Antibody Fv variants against a molybdopterin synthase sulfur carrier subunit

Target, a bacterial molybdopterin synthase sulfur carrier subunit: MKVKVKFFAILRERAGTGEITKEIRKGSTVAELWEALQRDYSKLAPVDMRLLYAVNQVYVKADYVLKERDEVVFVPPVSGGS

Starting Fv: VH: QVQLQESGPGLVKPSETLSLTCTVSGFSITGHLWHWVRQAPGKGLEWLGVILVGEPPEYNTPFTSRLTISVDTSKNQFSLKLSSVTAADTAVYYCARDLLYPLDHWGQGTLVTVSS VL: EIVLTQSPDFQSVTPKEKVTITCRASQSVSDALHWYQQKPDQSPKLLIKHASTLESGIPSRFSGSGSGTDFTLTINSLEAEDAATYYCQQYMKSPTTFGQGTKLEIK

Here is the predicted structure of the unmutated complex.
């Protein structure tokens, strides 16, 4: 199944692009998508901070199960450990 | 349609605590980032902090010792407390919604005057 | 902290003319820059997000451009209702910061 990923701010810089379409296995969670993106984009692999996950403009938990054509954004928290 | 409304006392004495509440209607407070921003009379916008339900708040550096932002999900509200106020804290205070980094909805703002 | 410097601070403008406002960041903010309009005695209103994306419901005479450190808000064919103060905001790094504002008044 295919999802759209948007990158903003520091994550856009590290990914080298603002938007991609990513093909993933049906039943994948948003956290599993992040791990797959860290494998695709080496500059994302060092991101070892807690992230917020947004799907279709709503923040969700890491175990949210993705659907076909979901729009996904990963957000570093403004507070918390870096 | 999302609507935000600030409420609280318009006058606060120096050294006391400024306390404001933002009431959110038309949308759940859960699942979005919620900001406080202020504007001193005739001056620009100053970001105070942000909260997401279930996460620790983030505060602008000058305010980390005086500012508390909290949520009340049962009332669909979030709040600001700013302790030890001075005349420099006189401002219009705005609450705002964060939709993936831009502030797309703002409250009307409420003027808080710090005066003895 | 990232400082945003707008130019000009103030401009007296004529309707139907093109107006350009700039915002310069003290370090790169990529495209994490947003523009707001604030009319007198009103709250700010989002105009442009992510440097160049027009917010829904905003007239097409408004446009934004730039990336990195130098950004521009353009009003093509100014209307009288565009008299306001304009702010840029960066959301690249905490704390998020605003420019000092640019006030446009009608001649």
């Amino acid at each position: 199944m295919k999802v759209k990923v948007k990158f903003f701010a520091i994550l856009r810089e590290r990914a080298g692009t603002g938007e991609i379409t990513k093909e993933i296995r049906k039943g994948s969670t948003v956290a599993e998508l992040w791990e797959a993106l860290q494998r695709d984009y080496s500059k994302l692999a060092p991101v070892d901070m807690r992230l917020l996950y947004a799907v279709n403009q709503v923040y969700v938990k890491a175990d949210y199960v993705l659907k076909e054509r979901d729009e996904v954004v990963f957000v570093p928290p403004v507070s918390g450990g870096s | 349609q999302v609507q935000l409304q600030e409420s609280g006392p318009g006058l606060v004495k120096p050294s006391e605590t400024l306390s404001l509440t933002c009431t959110v209607s038309g949308f759940s407070i859960t699942g979005h980032l919620w900001h406080w921003v202020r504007q001193a009379p005739g001056k620009g916008l100053e970001w105070l902090g942000v909260i997401l339900v279930g996460e620790p708040p983030e505060y602008n550096t000058p305010f980390t010792s005086r500012l508390t932002i909290s949520v009340d999900t049962s009332k669909n509200q979030f709040s600001l407390k700013l302790s030890s106020v001075t005349a420099a804290d006189t401002a219009v205070y705005y609450c705002a919604r964060d939709l993936l980094y831009p502030l797309d909805h703002w409250g009307q703002g409420t003027l808080v005057t710090v005066s003895s | 902290e990232i400082v945003l410097t707008q130019s000009p601070d103030f401009q007296s403008v004529t309707p139907k003319e093109k107006v350009t406002i700039t915002c310069r960041a003290s370090q790169s903010v990529s495209d994490a820059l947003h523009w707001y309009q604030q009319k007198p005695d009103q709250s700010p209103k989002l105009l442009i997000k992510h440097a160049s994306t027009l917010e829904s419901g905003i007239p097409s005479r408004f446009s934004g451009s730039g990336s990195g450190t130098d950004f521009t808000l353009t009003i093509n064919s100014l209307e009288a209702e565009d008299a306001a103060t304009y702010y840029c905001q960066q959301y690249m790094k905490s704390p998020t910061t605003f420019g000092q504002g640019t006030k446009l008044e009608i001649k």

Antibody residues are marked HC (heavy chain) or LC (light chain) and numbered sequentially along each chain; unmarked residues belong to the target. All structures and binding effects described here were computed, so however reasonable they seem, they remain unmeasured predictions.

The site had a largely nonpolar middle, including Phe8, Ala9, Val73, Val75 and Val78. On one side, the HC loops met Gln57, Tyr59, Leu52 and Arg50. On the other, the LC loops met the helical residues Ile10, Arg12 and Glu13. Each mutant was built on and compared with the reference, the best design up to that point, beginning with the starting Fv.

1. LC S30N with LC A32R ranked lower and was dropped. In CDR-L1, LC Ser30 had rested against Glu13, and LC Ala32 had grazed Ala9. The mutant could not be placed on the target with confidence, so its contacts were unknown. Arginine may have been too large for the space, but neither replacement was tested alone.

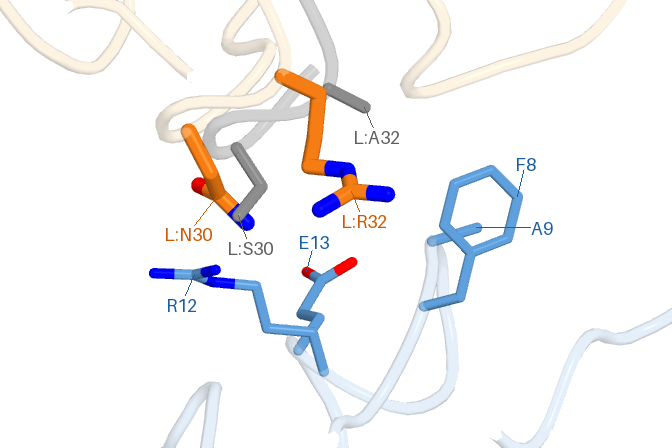
LC S30N and LC A32R near Phe8, Ala9, Arg12 and Glu13, with old side chains in gray, new ones in orange and target residues in blue. In every panel, a dashed line is a polar contact in that particular model; some don't hold up in repeat predictions, and the text doesn't count them.

2. HC H32Y was predicted to be neutral, leaving the reference unchanged. The CDR-H1 histidine had only brushed Gln57 and Tyr59, and tyrosine added an equally faint touch on Val58. The larger ring apparently found little extra surface to bury.

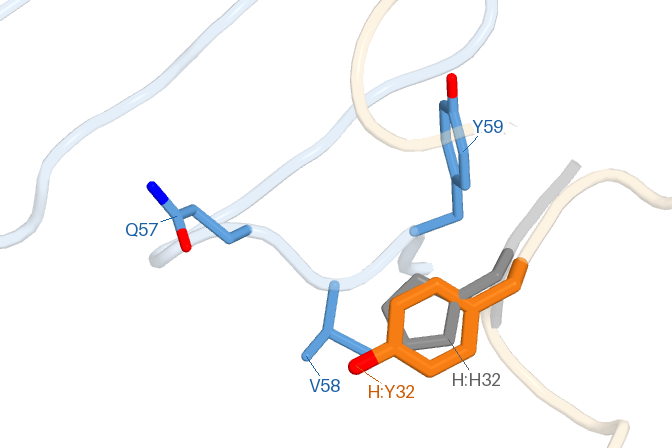
HC H32Y beside Gln57, Val58 and Tyr59.

3. HC E55T with LC S28G ranked about level and was not kept. Threonine gave up the CDR-H2 glutamate's salt bridge to Arg50 and its contact with Leu52, while glycine lost a glancing contact with Glu13. Elsewhere, LC Ser30 reached Ala9 and LC Ser94 hydrogen-bonded to the Val78 backbone. Either these gains compensated or the salt bridge was worth little.

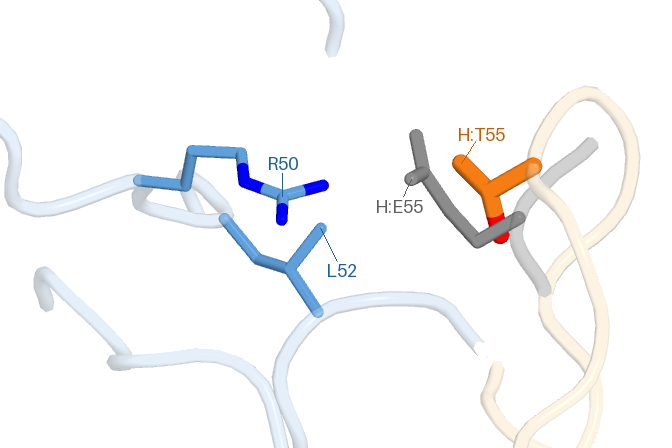
HC E55T with Arg50 and Leu52.

4. HC L100H left predicted affinity about the same, and the reference stood. Histidine lay against Gln57 and Val73 as the CDR-H3 leucine had, suggesting that a more polar side chain of similar size could serve. HC His32 gained contact with Val58, while HC Trp47 left Val78.

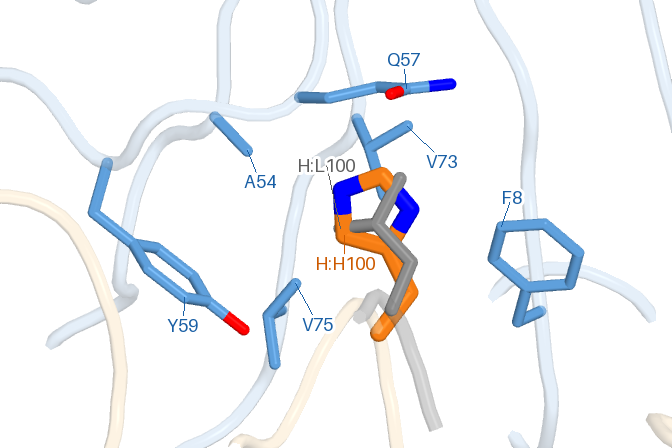
HC L100H among Phe8, Gln57, Tyr59 and Val73.

5. The pair HC E55W and LC A32G was predicted to be neutral and was set aside. Tryptophan kept the Leu52 contact without the Arg50 salt bridge, and glycine lost a light touch on Ala9. Hydrogen bonds appeared from HC Glu58 to Ser79 and from LC Ser94 to the Val78 backbone. The salt bridge again seemed replaceable.

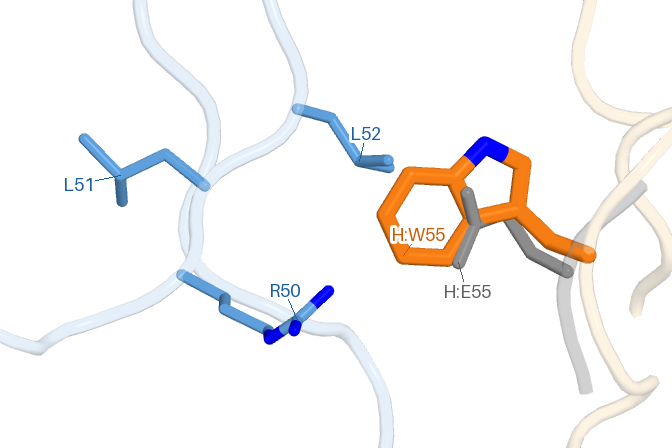
HC E55W near Arg50, Leu51 and Leu52.

6. HC D98E with LC D31N ranked higher and became the reference. HC Asp98 in CDR-H3 had made no lasting contact, whereas glutamate, one methylene longer, hydrogen-bonded to Tyr59. LC Asn31 stayed against Arg12 but lost the aspartate's salt bridge, and LC Tyr91 gained contact with Ala9. The added reach to Tyr59 was a plausible cause, although this mutant could not separate the replacements.

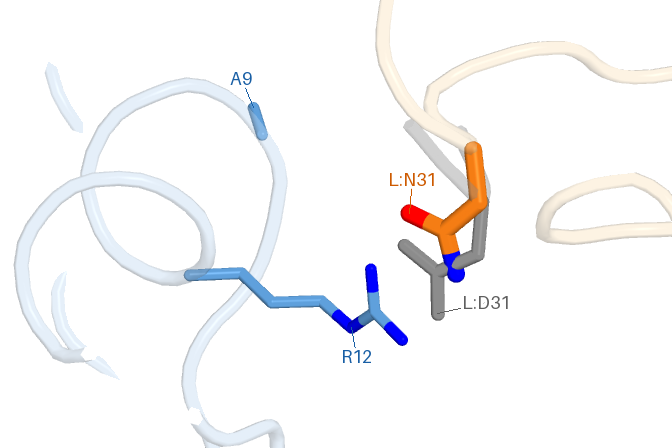
LC D31N beside Ala9 and Arg12.

7. Predicted affinity was lower with LC Y91N, so tyrosine stayed. Its ring in CDR-L3 had leaned on Ala9, but asparagine held no steady contact. Although neighbouring antibody residues closed in on Ala9, HC contacts with Val78, Leu52 and Gln57 were lost. The ring may have helped seat both chains.

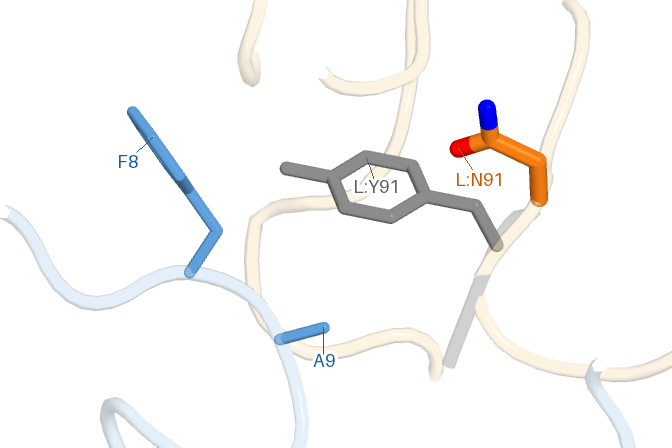
LC Y91N with Phe8 and Ala9.

8. LC Y91F was predicted to be deleterious and was discarded. Phenylalanine lay against Val78 instead of Ala9, and HC Leu100 lost Gln57. Since only the hydroxyl had been removed, an aromatic ring alone seemed insufficient; the hydroxyl perhaps helped orient it.

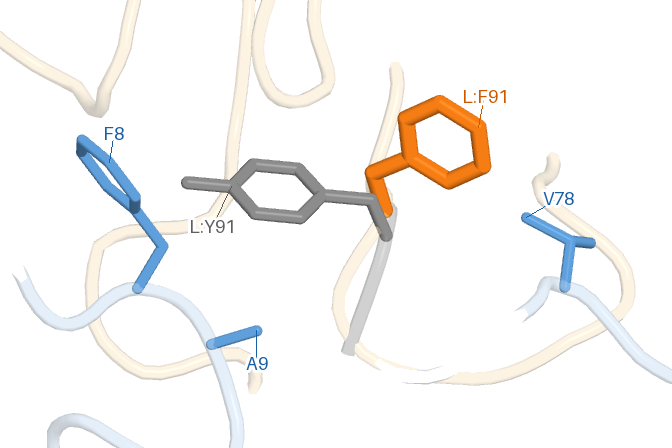
LC Y91F among Phe8, Ala9 and Val78.

9. HC G31M with HC L100I was predicted to be beneficial, and both were carried forward. Methionine preserved the glycine's backbone hydrogen bond with Tyr59 and added a side chain against Val58. Isoleucine contacted Phe8, Tyr59 and Val73, where leucine had met Gln57 and Val73. Either or both could have helped by burying more nonpolar surface.

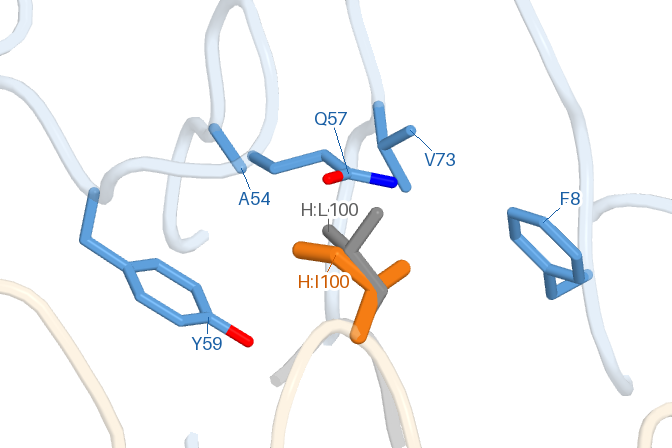
HC L100I among Phe8, Gln57, Tyr59 and Val73.

10. HC L99S ranked alongside the reference and was not adopted. Serine exchanged the leucine's packing against Gln57 for a hydrogen bond to it, so this polar target residue seemed to accept either partner. LC Ser94 also bonded to the Val78 backbone, while HC Ile100 lost Phe8.

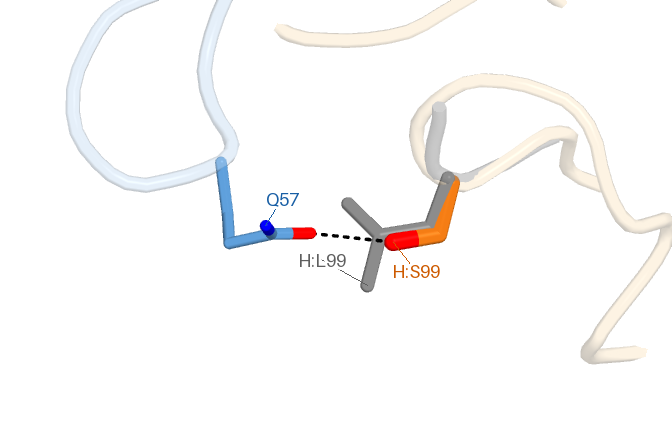
HC L99S beside Gln57.

11. With HC L52W and HC L99Y, predicted affinity was far lower, and both leucines stayed. Tryptophan kept contact with the target's Leu52 and Tyr59 and reached Lys61. Tyrosine extended from Gln57 to Ala54 and Tyr59 and bonded to the Gln57 backbone. However, the antibody shifted, parting HC Glu55 from Leu52 and LC Tyr91 from Ala9. The added bulk may have forced a poorer overall fit despite the new contacts.

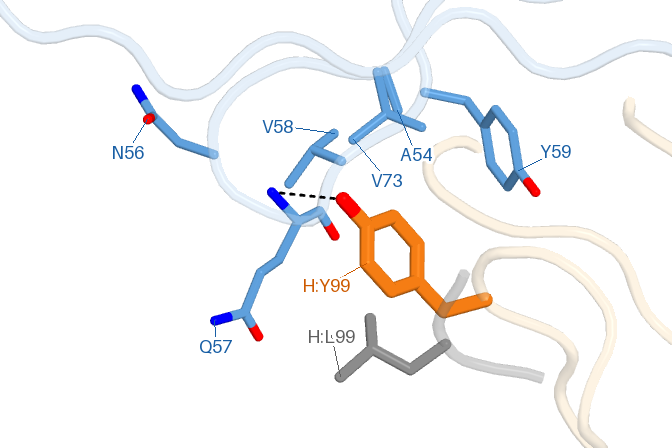
HC L99Y near Ala54, Gln57 and Tyr59.

12. HC L33R ranked higher and entered the reference. The CDR-H1 leucine had touched Tyr59 and Val78; arginine left Val78 but both lay against Tyr59 and hydrogen-bonded to it. HC Ile100 traded Phe8 for Ala54. Arginine's long stem and polar tip probably suited tyrosine, which offers both a ring and hydrogen-bonding groups.

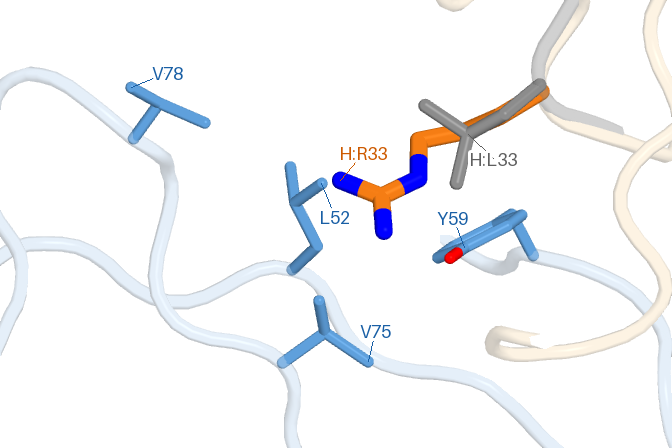
HC L33R with Leu52, Tyr59, Val75 and Val78.

13. HC R33K with LC H50A was predicted to be strongly deleterious and was dropped. Lysine kept the positive charge and touched Tyr59 and Val78, but lacked the hydrogen bond. Alanine removed the CDR-L2 histidine's contact with Phe8, and HC Tyr101 also lost Val75. Either replacement could have accounted for the fall.

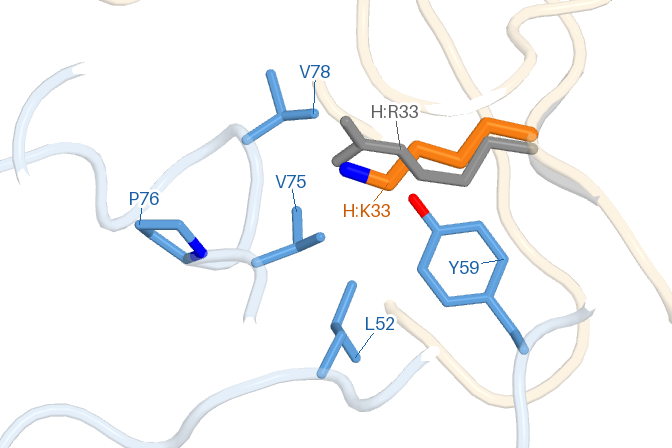
HC R33K near Leu52, Tyr59 and Val78.

14. LC N31W with LC Y91F ranked far lower, leaving the reference in place. Tryptophan lay against Arg12 as asparagine had, but the hydrogen bond from LC Ser30 to Arg12 disappeared. Phenylalanine again moved from Ala9 to Val78, and HC Ile100 lost Gln57 and Tyr59. Mutant 8 suggested that LC Y91F bore part of the cost; the tryptophan's share was uncertain.

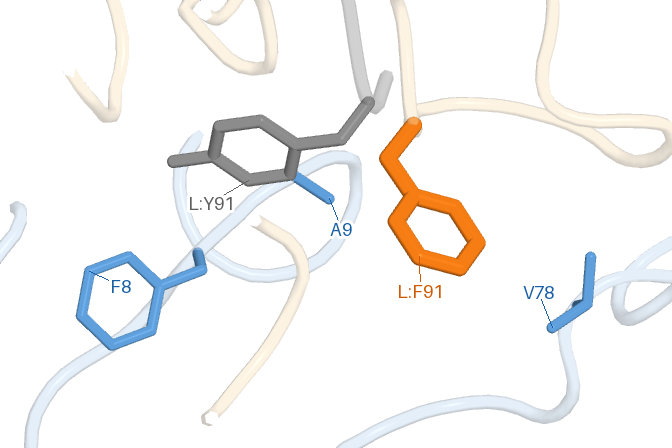
LC Y91F beside Phe8, Ala9 and Val78.

15. LC H50Y and LC K93Y together lowered predicted affinity, and neither was kept. LC Tyr50 retained the histidine's Phe8 contact, while LC Tyr93 merely skimmed Ile10, Ser79 and Ser82, where lysine had had no steady partner. HC Ile100 moved from Ala54 and Gln57 to Phe8, and LC Tyr91 lost Ala9. These indirect changes may have mattered, as the new tyrosines' own contacts did not explain the result.

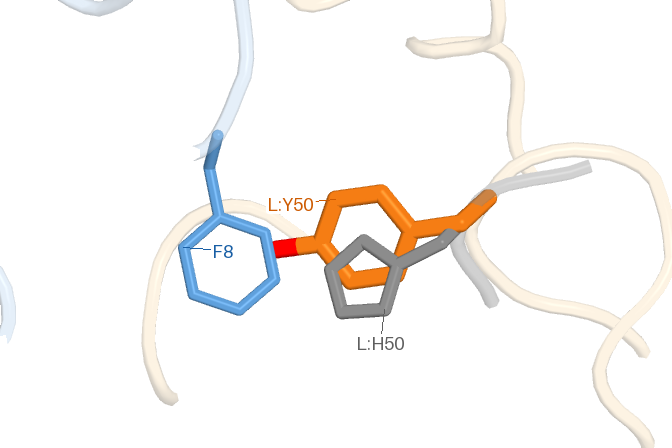
LC H50Y beside Phe8.

16. LC N31D was predicted to be neutral, so asparagine remained. Aspartate stayed against Arg12 and restored the salt bridge, while LC Ser30 lost its hydrogen bond to that arginine. Although made in a later background, this reversal suggested that HC D98E had supplied the gain in mutant 6.

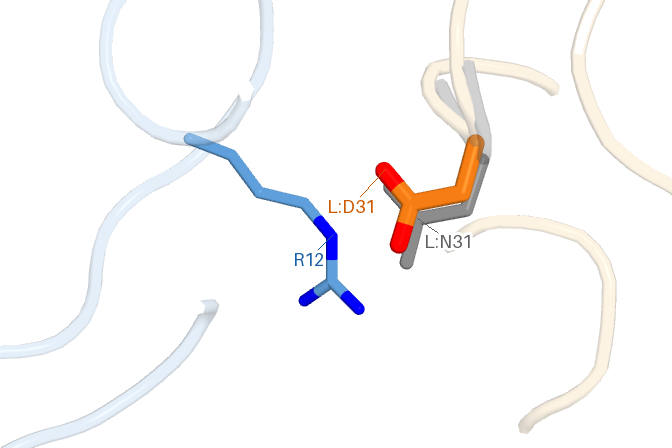
LC N31D with Arg12.

17. HC R33I ranked far lower, and arginine was retained. Isoleucine met Leu52 in place of Tyr59, and the antibody shifted on the target. HC Met31 lost Val58 and its backbone bond with Tyr59, and HC His32 lost its bond to the Gln57 backbone. This single replacement implied that arginine helped hold CDR-H1 in place, although isoleucine's branched shape may also have fitted poorly.

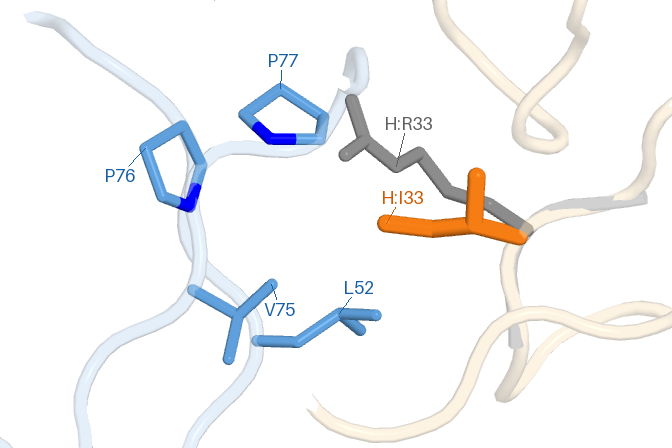
HC R33I near Leu52, Val75, Pro76 and Pro77, with the old antibody overlaid on the new pose.

The best design overall was mutant 12, which ranked far higher than the start and had a confidently predicted interface. It carried HC G31M, HC L33R, HC D98E, HC L100I and LC D31N.

Final Fv: VH: QVQLQESGPGLVKPSETLSLTCTVSGFSITMHRWHWVRQAPGKGLEWLGVILVGEPPEYNTPFTSRLTISVDTSKNQFSLKLSSVTAADTAVYYCARELIYPLDHWGQGTLVTVSS VL: EIVLTQSPDFQSVTPKEKVTITCRASQSVSNALHWYQQKPDQSPKLLIKHASTLESGIPSRFSGSGSGTDFTLTINSLEAEDAATYYCQQYMKSPTTFGQGTKLEIK

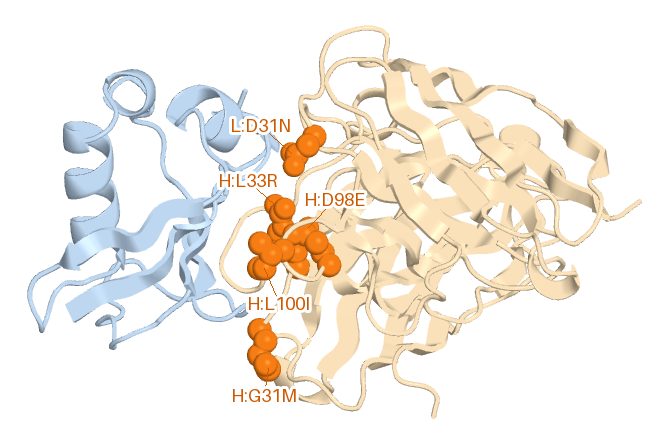
The whole final complex, with the target in pale blue, the antibody in pale orange and side chains that differ from the start as orange spheres.

The predictions favored a binder that surrounded Tyr59 with both packing and hydrogen bonds. The clearest preference was for HC Arg33, probably supported by the reach of HC Glu98 and the backbone of HC residue 31. Nonpolar HC Met31 and HC Ile100 were favored as a pair, covering Val58 and the patch around Ala54 and Val73. Across the site, Ala9 was best served by LC Tyr91 with its hydroxyl intact, while the rings of HC Tyr101 and LC His50 covered Phe8.

Salt bridges to Arg12 and Arg50 appeared optional, and HC position 99 accepted leucine or serine. The predictions disfavored isoleucine at HC position 33 and asparagine or phenylalanine at LC position 91. On the less direct evidence of paired replacements, they also argued against large aromatics at HC positions 52 and 99, added bulk in CDR-L1, and replacing LC His50.